User: What surface of Ependymin-related protein 1, from Haliotis asinina, does this nanobody cover?

The target sequence is: SICCPPKQFNSYQYVTFVNSTTTIRALYYIVYDGDNQRYLITGDRNNKQLVGTTKVIYDYKKRIAYSIDAKARTCSKFPVQGQFEDQENVCVPGGAEILGPLFYGYNQSRLNSQSYAYNTTSLDGSHHNVVTTVSEDDCVPIVICTITTGGPGGNSLYTVGYNDFYPGIKDITVFDIPPYCNA

The starting nanobody is: QLQLVESGGGLVQPGGSLRLSCEASGLMSFFDEDYWYRQAPGKQRELVAFIDDDGDTDYADSVKGRFTISRDNAKNTVYLQMNSLRPEDTAIYYCAKLGDRIYSPGLYWGKGTPVTVSS

Here is the predicted structure of the unmutated complex.
Amino acid sequence: SICCPPKQFNSYQYVTFVNSTTTIRALYYIVYDGDNQRYLITGDRNNKQLVGTTKVIYDYKKRIAYSIDAKARTCSKFPVQGQFEDQENVCVPGGAEILGPLFYGYNQSRLNSQSYAYNTTSLDGSHHNVVTTVSEDDCVPIVICTITTGGPGGNSLYTVGYNDFYPGIKDITVFDIPPYCNA
Amino acid sequence: QLQLVESGGGLVQPGGSLRLSCEASGLMSFFDEDYWYRQAPGKQRELVAFIDDDGDTDYADSVKGRFTISRDNAKNTVYLQMNSLRPEDTAIYYCAKLGDRIYSPGLYWGKGTPVTVSS
């Protein structure tokens, strides 16, 4: 691969998905802890600011996911399927087309970036054209845009924007499992 | 990597019931955006039912009141309960999930399960 992002990070993610029947917009917050094969997500749909809503923790070492609502003091557990390595495919693949360097911002307030384009095909015959933009020096994701065509679901657009990206883990205690998850 | 495994299809008499299941594996997804589509021979694929991560549901007019979508998070499975089946419900039924936010773009599809409603 050309480059890979940090194995630990905090970030907001702004997600848009559109096809002929459905429009989804969401703002998520993710804490990704690749060194311990776990991550958590909190979020709300439809452009709303995050409020103390459900937190989902995926723990691949324990093979358990926890859906936690701290306000209601409720917790659901369900099995984690698949391998954590499937969640590390964020690297820019070694054959990607280089679209040249650009920057975000203006004048002296810049973030230098590099965009790459590549294609993948799913088993259902869907073709995916992916453009990913990362920070030039350290492969921090900025935006990923995927156009899907040719599959049974028709055409779609899927984007993920990364905001307030922080390498490493700000507060490891966010992964603590509340006692009421053990009932 | 992503796999969706449908089950529960078959032959049923008009007025009968079936419950379709869709079990997901290998997908890292924070939000459960789940869909059932169907495609009759010679027809375009149509959305039948959807359930979002808040649990809100919506249905095609042709099935409203007869079909119910639901989710069992403990089993990572989505269901379609089909009651009062009619011959025009005959189709291949596909489940689909919205791919995960980080690196799993777009809708991901199962291979489909056939449903035939006939005397």

Reply: The modelled site is a surface made mostly of beta strands, together with several loops. All the structures and binding effects here, however plausible, are computed rather than measured. Residues are numbered sequentially along each chain, without an antibody numbering scheme. Each mutant is compared with the parent, meaning the best design so far.

User: What does D100N do in the binder's CDR3?

Reply: D100N is predicted to leave binding about the same, so the start remains the parent. The change removes a negative charge while keeping the side chain's size. Neither design has a reliably placed complex, so there are no contacts to compare.

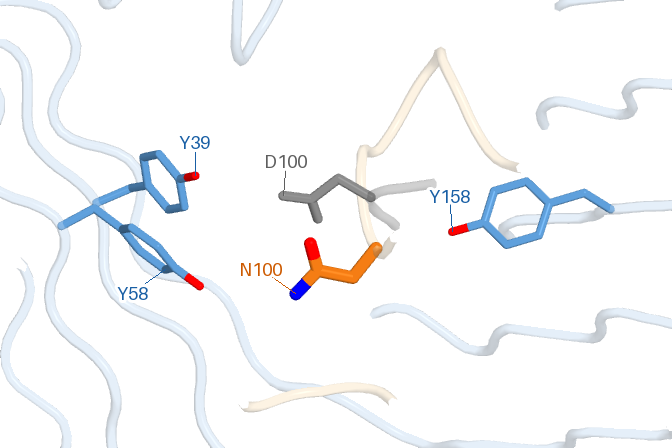
Binder change D100N, with the old side chain in gray, the new one in orange, and target residues Y39, Y58 and Y158 in blue. The close-ups each come from a single predicted structure, whose polar contacts are dashed; the text goes by what most predictions agree on, which may be fewer bonds.

User: And Y103D, in the same loop?

Reply: Predicted binding hardly moves, and Y103D is dropped. A small acid replaces a large aromatic ring, but the nanobody's position on the target is uncertain with either.

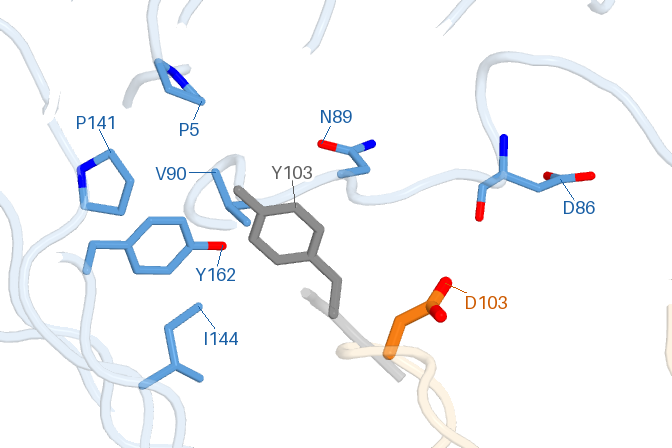
Binder change Y103D, with target residues including N89, V90, I144 and Y162.

User: What about R101Y, also in CDR3?

Reply: R101Y is expected to bind about as well as the parent and is not kept. The tyrosine hydrogen bonds to target Q13 and rests against target Q13, Y28 and I30. The arginine has no dependable placement for comparison, and these contacts do not explain the tie.

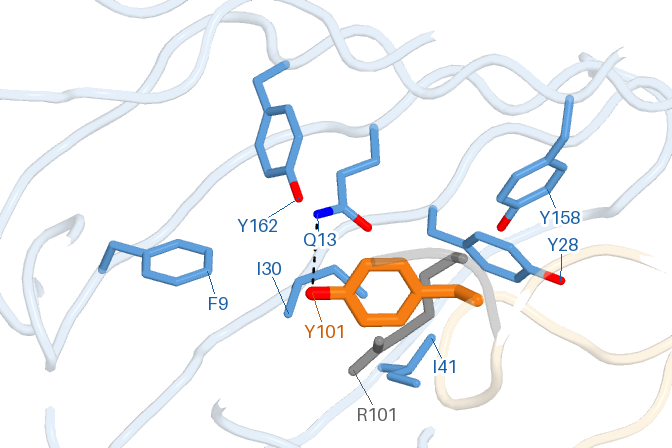
Binder change R101Y, with target residues including Q13, Y28 and I30.

User: How does F30V in CDR1 fare?

Reply: It makes no appreciable difference to predicted binding, so binder F30 stays. Valine is smaller but still hydrophobic. Without a settled complex for either design, the tie says little about what this position needs.

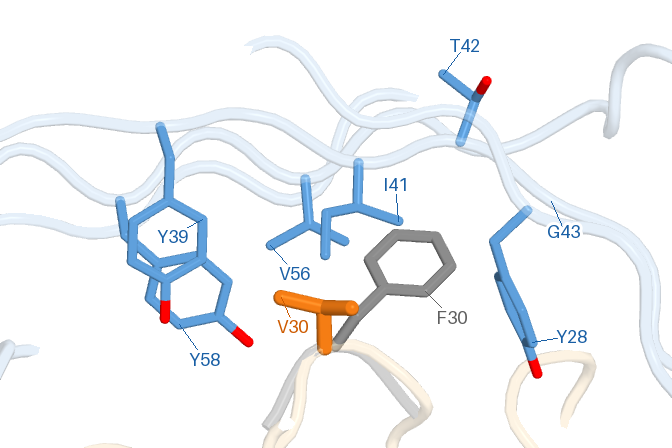
Binder change F30V, with target residues including Y28, I41 and V56.

User: What happens with D52Q in CDR2?

Reply: Modelled binding is essentially unchanged, and the parent stands. A longer, neutral amide replaces the acid, while the binder's placement remains unresolved.

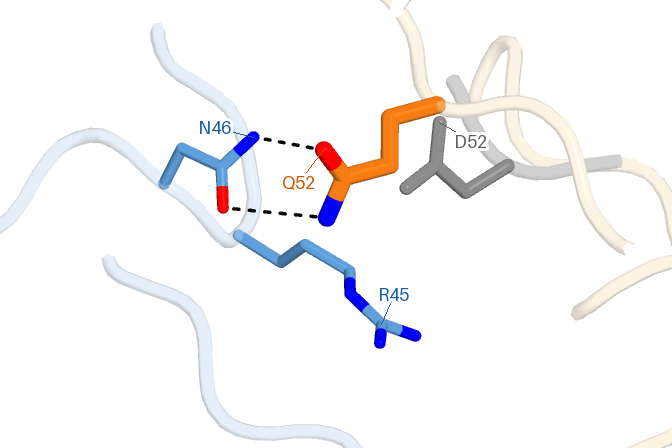
Binder change D52Q, with target R45 and N46.

User: And M28I in CDR1?

Reply: M28I is predicted to boost binding, and this mutant becomes the parent. The nanobody now takes a defined position, although its I28 makes no consistent contact with the target. A beta-branched side chain might influence the shape of CDR1, but direct contacts do not explain the gain.

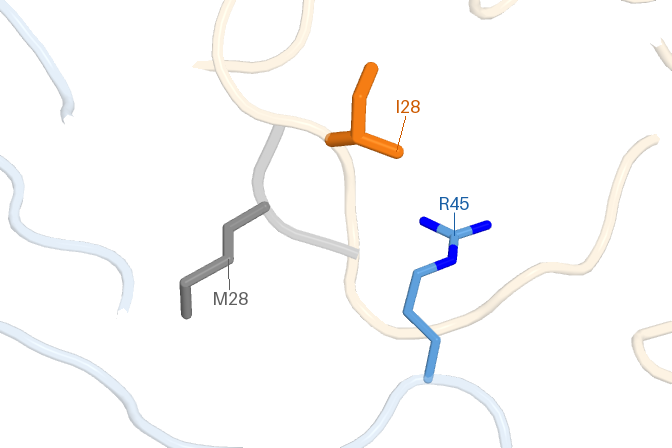
Binder change M28I, with target R45 and the old binder laid onto the new pose.

User: What does E33H do in that loop?

Reply: Binding is predicted to hold level, so the change is not carried forward. Binder E33 lies against target T22 and I24, whereas histidine keeps only I24. Elsewhere, binder Q1 and D53 gain hydrogen bonds to target Q81 and N47 respectively, and binder F31 meets target A26. The gains and the loss may offset each other.

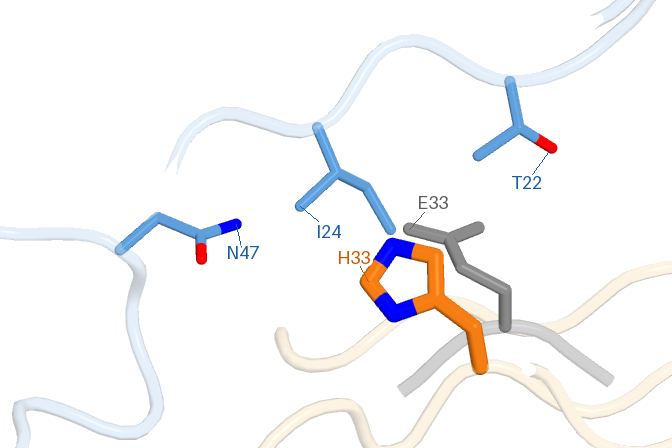
Binder change E33H, with target T22, I24 and N47.

User: And E33I at the same position?

Reply: E33I also has little predicted effect on binding, and the glutamate stays. Isoleucine keeps the contact with target T22 and gives up I24. Binder Q1, R101 and I102 gain hydrogen bonds, but binder R101 loses its salt bridge to target E88, and binder F30 leaves target G43. This looks like another even exchange.

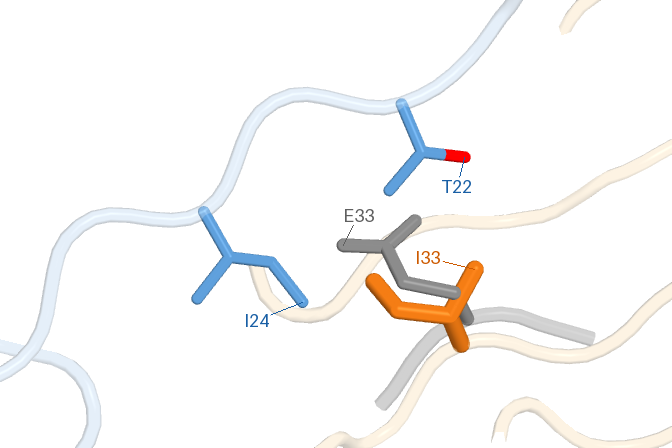
Binder change E33I, with target T22 and I24.

User: What about I28M/F50H, spanning CDR1 and CDR2?

Reply: The pair is predicted to boost binding and gives the new parent. The restored binder M28 grazes target Y58 and F78. Binder F50 sits against target T21, while the more polar H50 only brushes T21 and T22. The backbone of binder F31 also gains a hydrogen bond to target R45.

This mutant differs from the start only by F50H, so histidine appears helpful in that background, though its light contacts do not show why. Whether restoring methionine contributes is not separately tested.

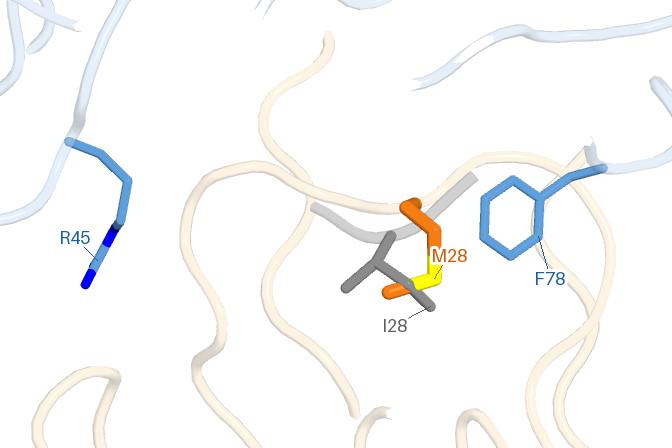
Binder change I28M, with target R45 and F78.

User: How does L98I/R101W in CDR3 compare?

Reply: It is predicted to diminish binding, so both changes are discarded. Either side chain at binder position 98 contacts target F17. Binder R101 hydrogen bonds to target Q87, whereas tryptophan simply leans on it. Despite new contacts elsewhere, binder F31 and E33 lose a hydrogen bond and packing, respectively, with target R45. The lost polar contacts may matter, but neither change can be blamed alone.

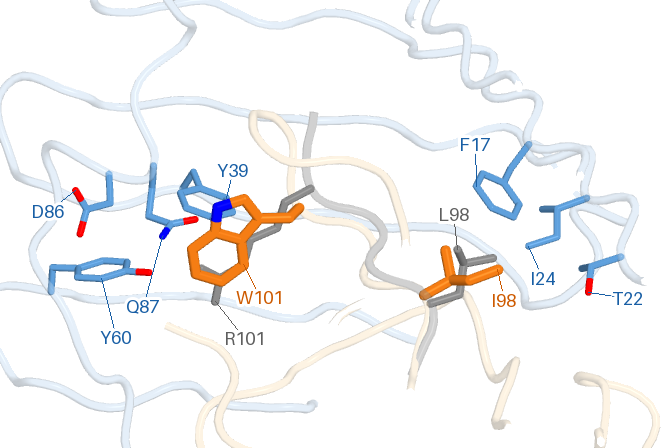
Binder changes L98I/R101W, with target residues including F17, I24 and Q87.

User: What does E33H do on the current parent?

Reply: Here E33H is predicted to diminish binding, and it is rejected. In this parent, binder E33 forms a salt bridge with target R45 as well as touching target T22 and I24. Histidine, usually neutral, keeps only the latter two contacts. Binder F31 and D53 also lose contacts with target R45, and new ones from binder S29 and D32 apparently fail to compensate. The earlier parent lacks the E33 salt bridge, which may be why it tolerates both histidine and isoleucine.

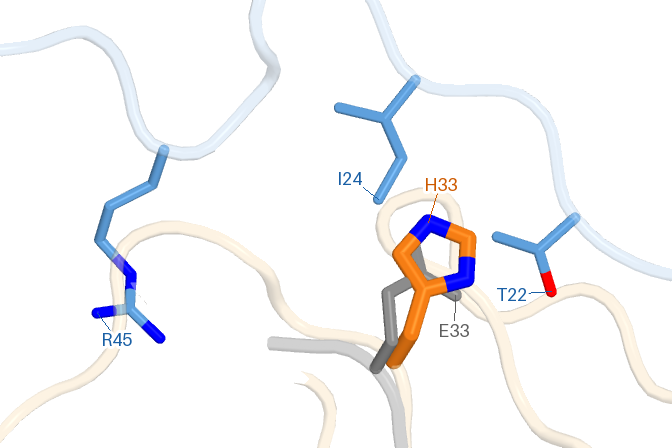
Binder change E33H, with target T22, I24 and R45.

User: And G99F in CDR3?

Reply: G99F is predicted to diminish binding sharply, so the glycine stays. Binder G99 has no persistent target contact, and phenylalanine only skims target Q87. Yet the nanobody shifts: its F31 comes off target V15 and I24, and its L27 moves from target Y58 to Y60, V80 and Q81. Glycine probably allows a loop shape or close fit that a bulky ring cannot, so a residue can matter without touching the target.

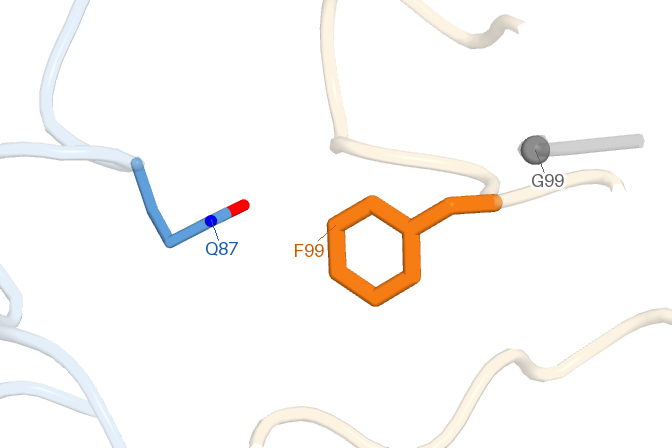
Binder change G99F, with target Q87.

User: What happens with Y103N?

Reply: A boost in binding is predicted, making this mutant the parent. Binder Y103 lies along target Q87, E88, N89 and V90, while N103 instead makes a backbone hydrogen bond to target T120. Binder I102 gains hydrophobic contact with target I144, although binder E33 loses its salt bridge to target R45 and binder Y37 leaves target G153.

The smaller residue may let CDR3 settle more favorably. Size alone is not a sufficient explanation, since the similarly sized aspartate brings no gain in the starting design. Charge or the different background could account for that.

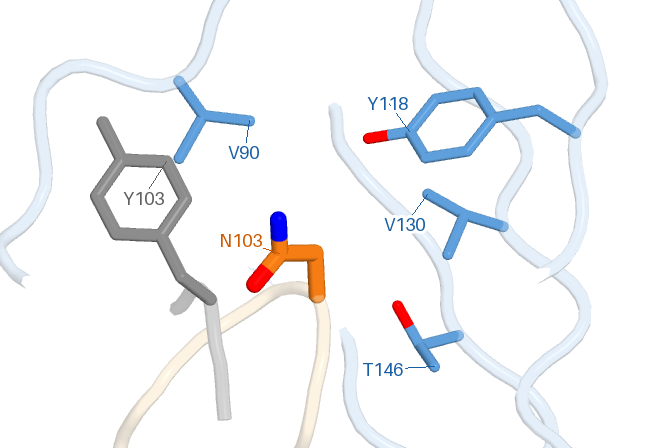
Binder change Y103N, with target V90, Y118, V130 and T146 and the old binder laid onto the new pose.

User: What about D53R/D100T, in CDR2 and CDR3?

Reply: Together they are predicted to diminish binding greatly, and the parent is retained. Binder D53 hydrogen bonds to target N46, whereas arginine reaches target Y28 and the backbone of G43 and T54. Binder D100 makes a backbone hydrogen bond to target Y158, which threonine scarcely contacts. The nanobody moves, pulling its F30 off target Y28 and I41 and its F31 off target I24. The long arginine may compete for the patch that binder F30 occupies, but the two changes are not tested apart.

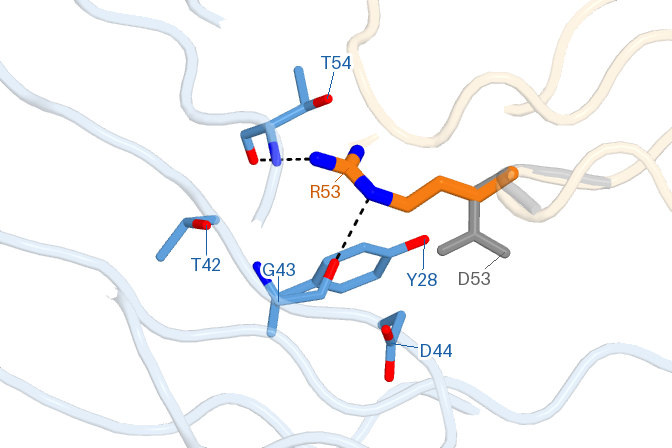
Binder change D53R, with target residues including Y28, G43 and T54 and the old binder laid onto the new pose.

User: And P105M in CDR3?

Reply: P105M is predicted to boost binding and is carried forward. Proline contacts target H128, T146 and Y158, while methionine keeps Y158 and reaches target F17 and I24. Its flexible, nonpolar chain plausibly suits these hydrophobic strand residues, and removing proline may also free the backbone. Binder F30 adds target T54, and binder F31 trades target V15 and Y158 for A26 and R45. The backbone hydrogen bond from binder D100 to target Y158 is lost.

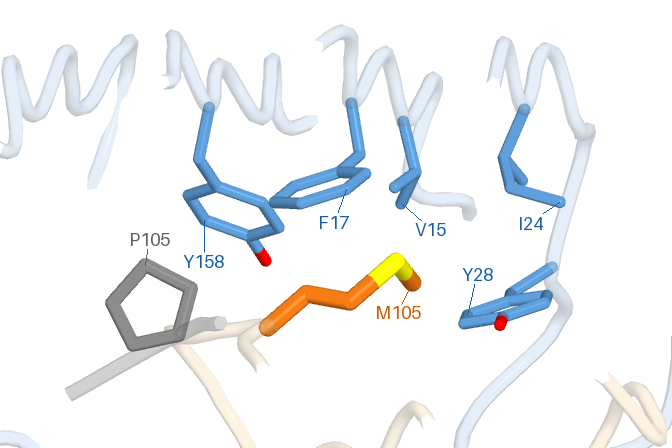
Binder change P105M, with target residues including F17, I24 and Y158 and the old binder laid onto the new pose.

User: How does M28I/F30L in CDR1 fare?

Reply: Predicted binding stays about level, so the parent is unchanged. Binder M28 hardly reaches target Y58, whereas isoleucine nestles against target V56, Y58, A65, S67 and F78 and makes a backbone hydrogen bond to Y58. Binder L30 keeps the phenylalanine's contacts except target V56. Other contacts form elsewhere, but binder F31 loses target A26 and Y28. Richer packing at one position evidently need not improve the whole interface.

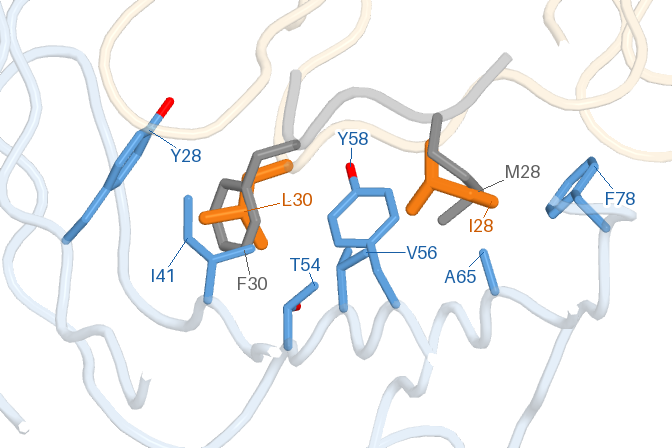
Binder changes M28I/F30L, with target residues including Y28, I41, V56, Y58 and F78.

User: Which design comes out best overall?

Reply: The F50H/Y103N/P105M mutant does, with binder position 28 back at methionine. It is predicted to bind far better than the start, and its interface is modelled with confidence.

Its sequence is: QLQLVESGGGLVQPGGSLRLSCEASGLMSFFDEDYWYRQAPGKQRELVAHIDDDGDTDYADSVKGRFTISRDNAKNTVYLQMNSLRPEDTAIYYCAKLGDRINSMGLYWGKGTPVTVSS

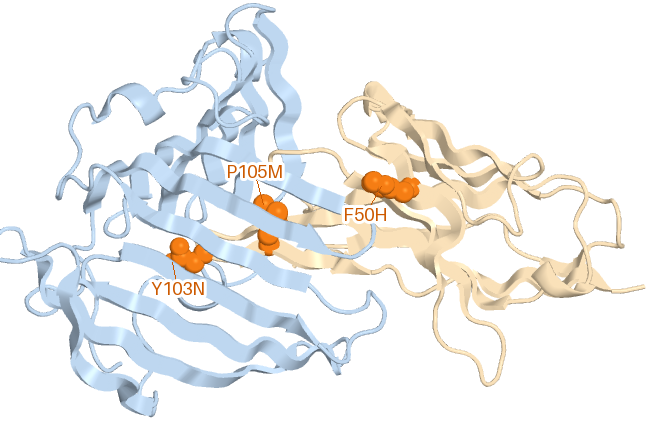
The whole final complex, with the target in pale blue, the binder in pale orange and the side chains that differ from the start as orange spheres.

User: What does this target want from a binder?

Reply: The predictions favor hydrophobic side chains from CDR1 and CDR3 spread across the target's strands. Binder F30 covers the patch around target Y28, I41 and V56, and binder F31 covers target I24, A26 and Y28. Binder L98 and M105 share target F17 and I24, while binder I102 sits among target I30, Y32, Y39 and V90. The framework contributes too, with binder W109 against target D124, P152 and G153.

Polar partners complete the modelled interface. The binder's acidic E33 and D53 pair with target R45, and binder D100, R101 and N103 hydrogen bond to target Y28, Q87 and Y162 respectively.

The clearest predicted preferences in the binder are histidine at 50, glycine at 99, a small neutral amide at 103 and a flexible hydrophobic chain at 105. The predictions argue against a bulky ring at 99, against histidine at 33 where glutamate pairs with target R45, and against the combinations L98I/R101W and D53R/D100T. Both of the largest predicted losses shift the nanobody and pull its F31 off target I24, so the favored designs keep that CDR1 packing in place.